Mutations in a minibinder against a Streptomyces DUF2267 domain-containing protein

Target sequence: MTWHALVQQIRTAGRYDSDAEAERVLRAVLTVLGGHVIGDERCELARRLPAEAGVLLAAQVPVTEPVTAPGFVGRVASALAPLTPAEARWATSTVLTVVADHVGEDLTQRILAGLPRGYALLFGRVELAPAAPGRHLAPAA

Starting binder, 64 residues: SDDDEDEEFYRAFREEFDELLEAALNGDYDEEEVEEAKERIIKMLEEHDGDEAKEFFLRFLRRR

Predicted starting complex, target first:
Amino acid sequence: MTWHALVQQIRTAGRYDSDAEAERVLRAVLTVLGGHVIGDERCELARRLPAEAGVLLAAQVPVTEPVTAPGFVGRVASALAPLTPAEARWATSTVLTVVADHVGEDLTQRILAGLPRGYALLFGRVELAPAAPGRHLAPAA
Amino acid sequence: SDDDEDEEFYRAFREEFDELLEAALNGDYDEEEVEEAKERIIKMLEEHDGDEAKEFFLRFLRRR
């Protein structure tokens, strides 16, 4: 998969008006993500994406503690300013959902296991956590 | 006309999806509210003669 193909998928899923806008969104979200995924998962993430994405992810200094999901969205909003909070949530969920689709379920679950709760829907996971640990997880059926 | 319908559909879809996303991110929901919002959004997508973006989101929302 090429970088251009990834940009096109972001443009389609996010319904952005141009390749340039979609690329700005993709880069901003990957930049924030690169600080939040560490160790083997970071290396594997970089390997499963186009080389340009891998370079961008590898360039980030890992955070000492991953921020909350709202905090992650706030960082995306700052990187893309000016964005409304809703636009930032949309941009973040669009990119992370497309990334999850490409890297596969196994790696996505490993990444989520290293993040605070609340990230699942950003990665397009349908097992929303309505009340996990007591209110957060949607029960299976 | 189809393009106009798609634009209006995705505007409505984004609003519904964002309400769910905001609630999930902030923990301002209970299990019943999340399931109701999810089912409403799935119905919107199923009823729309859609494109690649529709099918993309249906794959994720239908997973339990």

The site is largely helical. Binder helix 1 lies along target Trp90, Arg89 and Leu121, helix 3 covers target Thr97 and Asp101, and helix 2 reaches the loop carrying target Leu128. All structures and outcomes here come from a model's predictions, and none has been measured. Each mutant is compared with the parent sequence, meaning the best design so far. Mutated positions always belong to the binder.

(1) In p.Ala24Gly + p.Phe60Asn, the original Ala24 in helix 1 grazes target Leu121, and Phe60 in helix 3 rests on target Thr97, Asp101 and Gly124. The mutant ranks higher and becomes the parent sequence. Asn60 keeps Thr97 and hydrogen-bonds to target Arg125, while binder Gly27 and Tyr29 engage target Arg117. A smaller, polar residue may suit the charged surroundings of position 60, though Gly24 could also contribute.

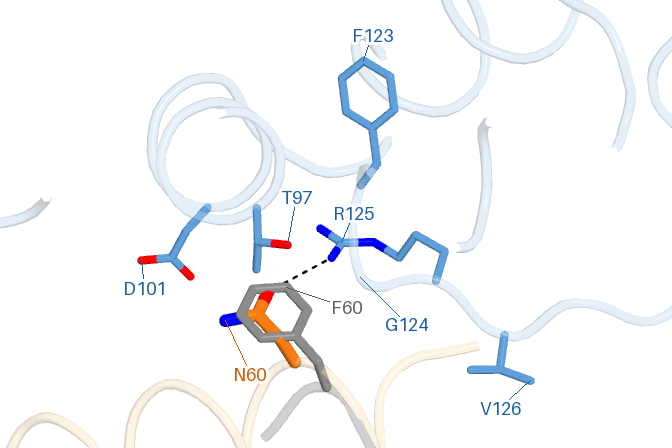
The p.Phe60Asn site near target Thr97, Asp101 and Arg125, with the old side chain gray, the new one orange and target residues blue. Throughout, dashed lines are the polar contacts of just the one model drawn; the text counts only contacts that most of the models share.

(2) The pair p.Asp18Trp + p.Phe56Ile replaces a salt bridge to target Arg89 and a ring lying against target Ala13, Thr97, Val98 and Asp101. The predicted effect is strongly negative. The model cannot place the binder reliably, which could reflect the lost charge pair, reduced hydrophobic coverage, or both.

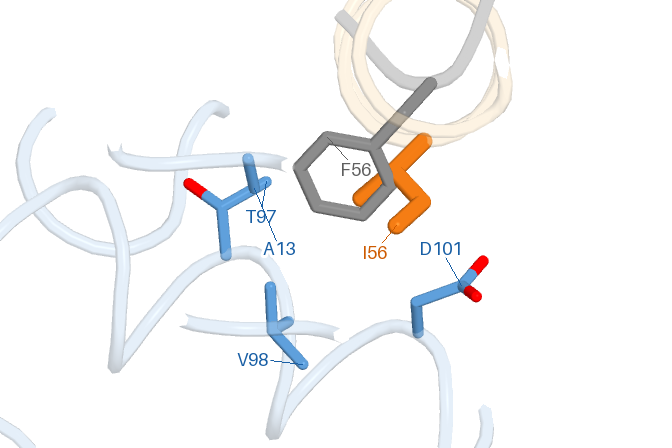
The p.Phe56Ile site with target Ala13, Thr97, Val98 and Asp101.

(3) Alone, p.Asn60His changes the residue that touches target Thr97 and bonds to Arg125. The ranking is essentially unchanged, so Asn stays. His60 preserves these interactions and reaches target Asp101, but binder Phe56 loses that same partner, perhaps cancelling any gain.

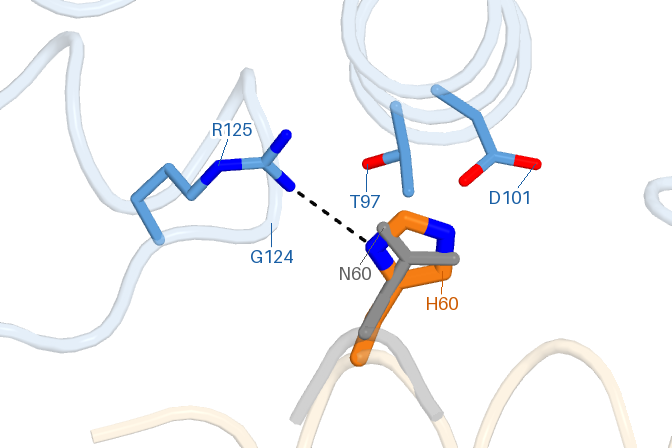
The p.Asn60His site with target Thr97, Asp101 and Arg125.

(4) Both mutations in p.Ala53Leu + p.Arg63Glu fall in helix 3, where Ala53 touches target Thr12 and Arg63 forms salt bridges with target Asp101 and Glu105. The mutant comes out level in the prediction and is not kept. Leu53 spreads onto target Ala13 and Arg15, whereas Glu63 finds no lasting partner. Extra packing may offset the lost salt bridges, or neither may matter much.

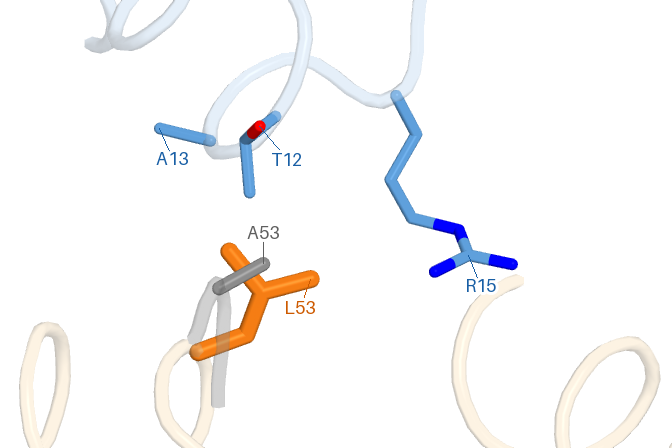
The p.Ala53Leu site with target Thr12, Ala13 and Arg15.

(5) Mutation p.Lys38Ile alters a helix 2 residue lying against target Val126. It is predicted to boost binding and is carried forward. Ile38 meets the same valine, and binder Ala53 now touches target Arg15. A branched hydrocarbon is plausibly a better neighbor for valine than a flexible, charged lysine.

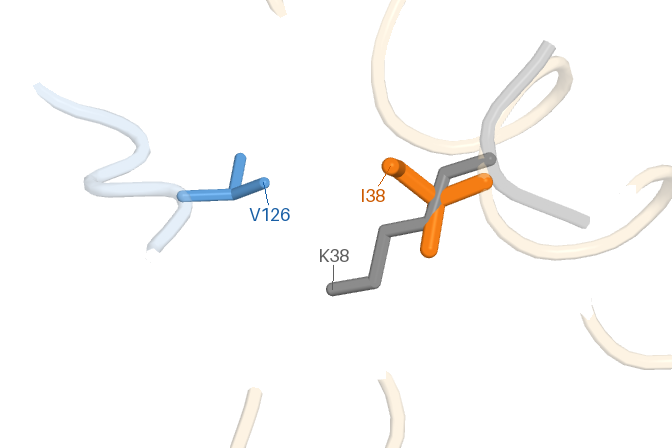
The p.Lys38Ile site with target Val126.

(6) With p.Val34Ala + p.Asn60Ala, the binder trims a valine that skims target Val126 and an asparagine bonded to target Arg125. The prediction hardly moves, and the parent sequence stands. Ala34 brushes target Leu128, and Ala60 settles against target Gly124, suggesting that the Arg125 hydrogen bond is dispensable.

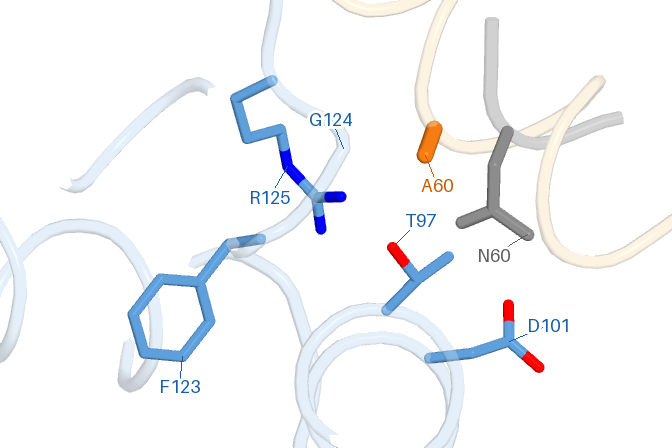
The p.Asn60Ala site with target Thr97, Gly124 and Arg125.

(7) The single mutation p.Asp18Phe replaces the helix 1 aspartate that touches target Ala86 and pairs with Arg89. It ranks far lower, and no dependable binding pose emerges. Losing the acid, adding a bulky ring, or both, apparently disrupts the interface. The same problem could account for mutant 2 without implicating Ile56.

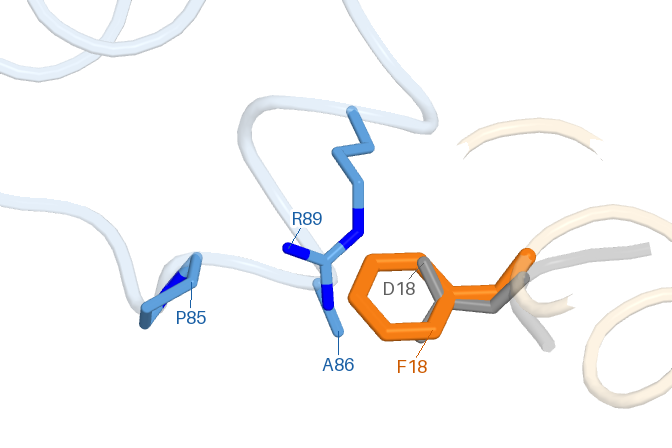
The p.Asp18Phe mutant laid onto the earlier design's pose, with target Pro85, Ala86 and Arg89.

(8) In p.Leu21Gly + p.Arg59Lys, the outgoing leucine sits against target Arg89 and Leu121, and the arginine pairs with target Asp101. This mutant comes out far behind in the prediction, with its placement uncertain. Lysine retains the positive charge, so the likelier cause is glycine, which removes a hydrophobic side chain and tends to loosen helices.

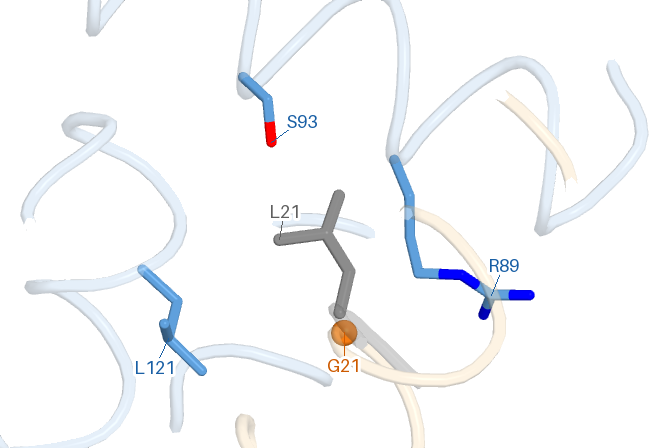
The p.Leu21Gly site with target Arg89, Ser93 and Leu121.

(9) Mutant p.Leu25Ile + p.Asn60Gly changes the leucine nestled among target Ala69, Pro70, Arg89 and Leu122, along with the asparagine beside target Thr97 and Arg125. It ranks lower. Ile25 keeps the same neighbors, but Gly60 leaves Thr97 and only skirts the target loop. Lost packing or a more flexible helix 3 may be responsible, although isoleucine's different branching could also matter.

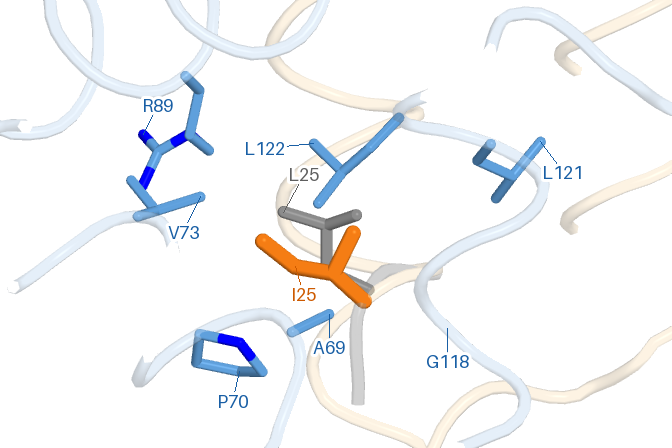
The p.Leu25Ile site with target Ala69, Pro70, Arg89 and Leu122.

(10) For p.Phe17Lys + p.Leu61Tyr, the original Phe17 in helix 1 contacts target Trp90 and Ser93, while Leu61 in helix 3 has no regular target partner. The predicted effect is positive, and both mutations join the parent sequence. Lys17 still lies along Trp90 and adds a hydrogen bond to Ser93, so its hydrocarbon stem and polar tip may suit this mixed surface. Tyr61 makes no consistent target contact, but an indirect contribution remains possible.

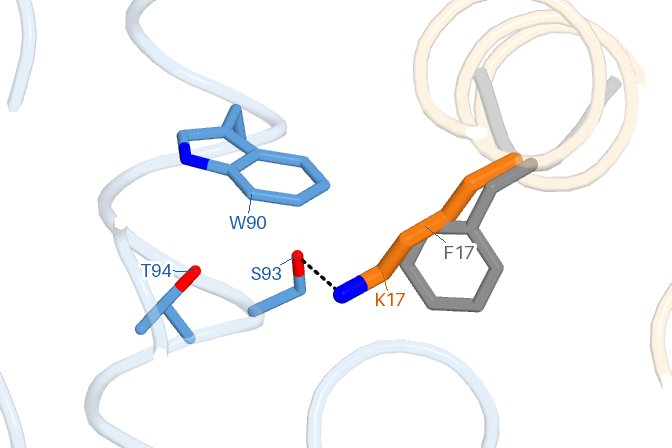
The p.Phe17Lys site with target Trp90, Ser93 and Thr94.

(11) The combination p.Glu31Asp + p.Asn60Thr alters a helix 2 acid that pairs with target Arg117 and touches Leu128, plus the asparagine on target Thr97. It comes out ahead in the prediction and is adopted. Asp31 retains both partners, and Thr60 contacts target Gly124 as well as Thr97. A less flexible salt bridge or a snugger fit at position 60 could explain the gain.

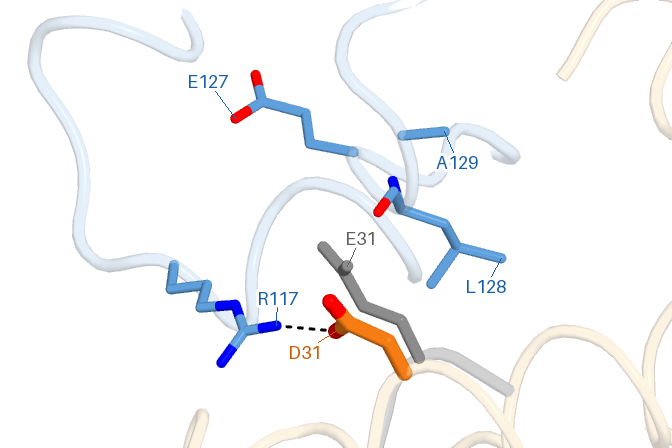
The p.Glu31Asp site with target Arg117, Glu127 and Leu128.

(12) Neither residue replaced in p.Asp6Glu + p.Arg62Pro, in helices 1 and 3 respectively, touches the target consistently. The pair is predicted to diminish binding sharply. Pro62 meets target Val126, while binder Tyr29 loses target Arg117 and Leu121. Proline cannot donate a backbone hydrogen bond and probably distorts the end of helix 3.

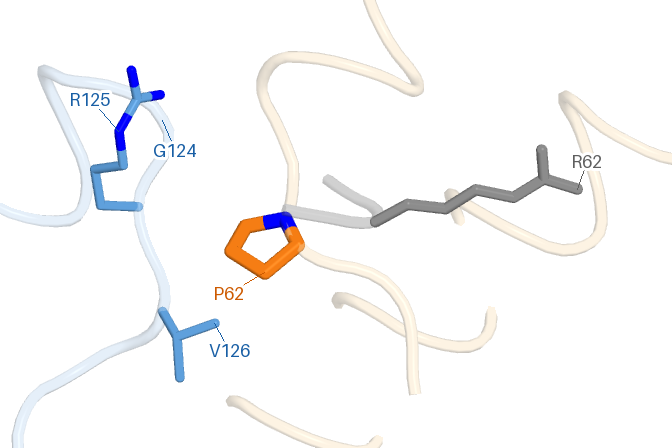
The p.Arg62Pro site with target Gly124, Arg125 and Val126.

(13) Mutant p.Leu21Phe + p.Ile38Pro changes the leucine against target Arg89 and Leu121 and the isoleucine against target Val126. It ranks much lower. Those contacts persist and Phe21 adds target Leu122, but binder Asp18 slips off target Ala86. Proline may bend helix 2, or the larger ring may displace helix 1.

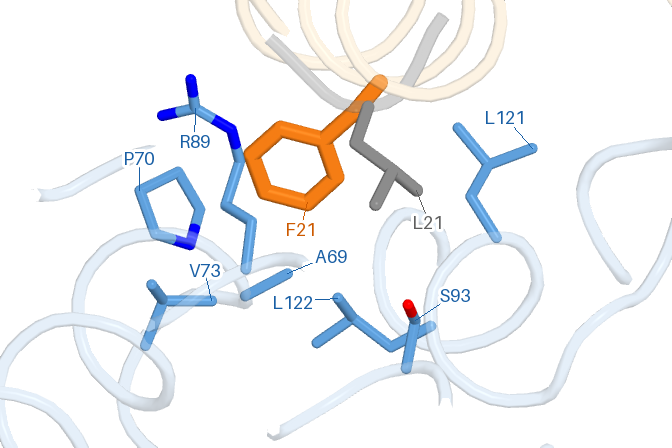
The p.Leu21Phe site with target Arg89, Leu121 and Leu122.

(14) In p.Tyr10Glu + p.Leu25Tyr, both in helix 1, the outgoing tyrosine leans on target Arg15, and the leucine occupies the patch around target Pro70 and Leu122. The prediction puts this mutant far behind and yields no trustworthy pose. Tyrosine may be too large at position 25, though losing the ring at position 10 could also be costly.

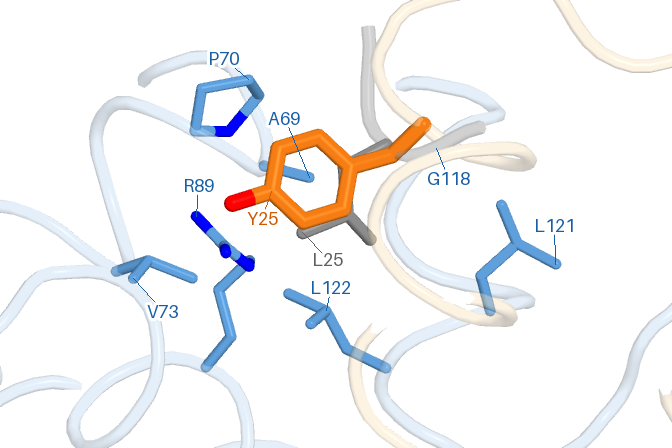
The p.Leu25Tyr site with target Ala69, Pro70, Arg89 and Leu122.

(15) The pair p.Glu7Ala + p.Arg62Pro replaces residues in helices 1 and 3 that lack stable target contacts. The predicted effect is markedly negative. Pro62 brushes target Gly124 and Val126, and neighboring binder Arg63 loses its salt bridge to target Asp101. Proline is shared with mutant 12, strengthening the case for helix distortion.

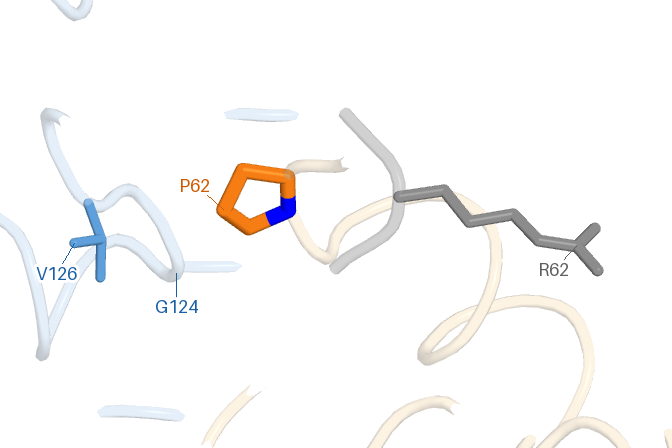
The p.Arg62Pro site with target Gly124 and Val126, with the old binder laid onto the new pose.

(16) With p.Tyr10Phe + p.Thr60His, the binder drops the hydroxyl from the ring beside target Arg15 and replaces the threonine on target Thr97 and Gly124. The mutant ranks far lower. Phe10 keeps Arg15, and His60 keeps its neighbors while adding a hydrogen bond to target Asp101. These contacts do not explain the decline.

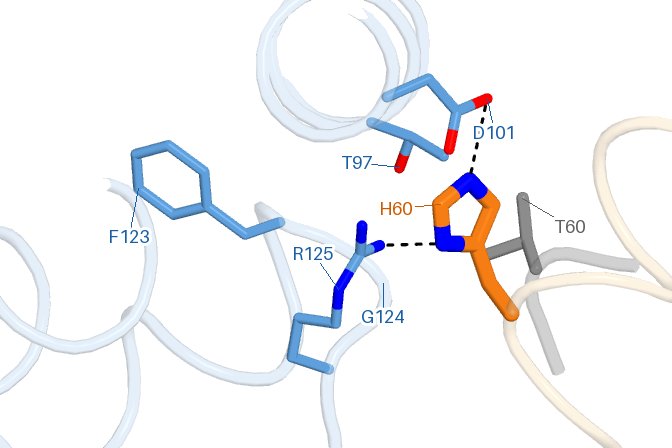
The p.Thr60His site with target Thr97, Asp101 and Gly124.

(17) Mutant p.Glu22Arg + p.Glu39Arg reverses the charges of a helix 1 residue touching target Arg89 and a helix 2 residue with no fixed partner. Predicted binding stays about the same, and neither mutation is retained. Arg22 still lies against Arg89 despite their like charges, suggesting that charge matters little at this position.

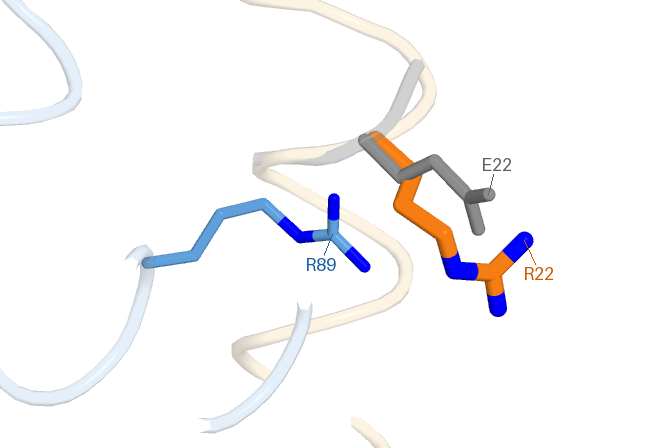
The p.Glu22Arg site with target Arg89.

(18) On its own, p.Thr60His replaces the threonine against target Thr97 and Gly124. The predicted effect is strongly negative, so histidine alone could account for mutant 16. His60 adds target Asp101, but binder Asp31 and Val34 lose target Leu128 and Val126, respectively. The ring may shift the binder away from that loop. Histidine matched asparagine in mutant 3, so its cost here may reflect threonine's better fit or the intervening mutations.

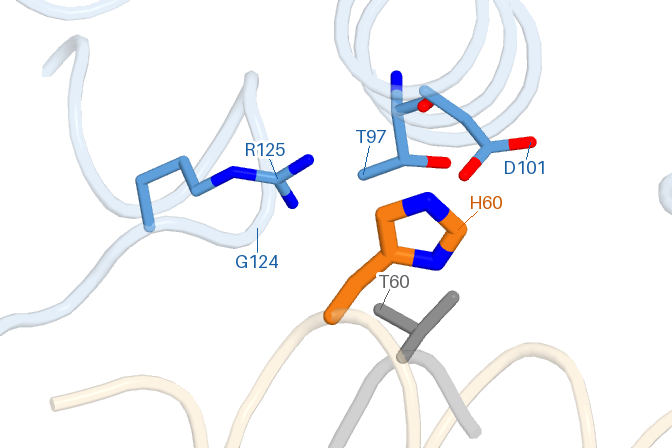
The p.Thr60His site with target Thr97, Asp101, Gly124 and Arg125.

The best design is mutant 11, which ranks far higher than the starting binder and has a confidently predicted interface. Relative to the start, it carries p.Phe17Lys + p.Ala24Gly + p.Glu31Asp + p.Lys38Ile + p.Phe60Thr + p.Leu61Tyr.

Final sequence: SDDDEDEEFYRAFREEKDELLEAGLNGDYDDEEVEEAIERIIKMLEEHDGDEAKEFFLRTYRRR

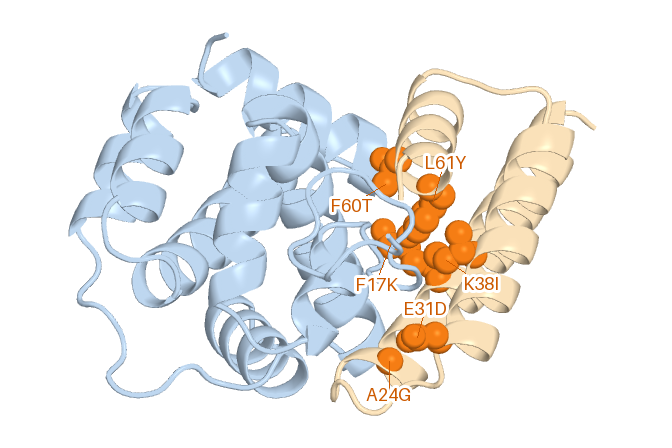
The final complex, with the target pale blue, the binder pale orange and side chains that differ from the start as orange spheres.

Along binder helix 1, the predictions favor Asp18 opposite target Arg89, and leucines at 21 and 25 on the patch around target Pro70, Leu121 and Leu122. Target Trp90 is covered by binder Phe13, Phe57 and Lys17, whose polar tip reaches target Ser93. In helix 2, they favor hydrophobic Ile38 against target Val126 and an acid at 31 facing target Arg117. In helix 3, the preferred design has aromatic Phe56 and compact Thr60 over target Thr97, with Arg59 and Arg63 pairing with target Asp101. Of these preferences, only those at 18, 38 and 60 are tested by single mutations.

The predictions disfavor aromatic residues at 18 and histidine in place of Thr60. With less certainty, because the mutations come in pairs, they also disfavor proline within the helices, glycine at 21 or 60, and large rings at 21 or 25.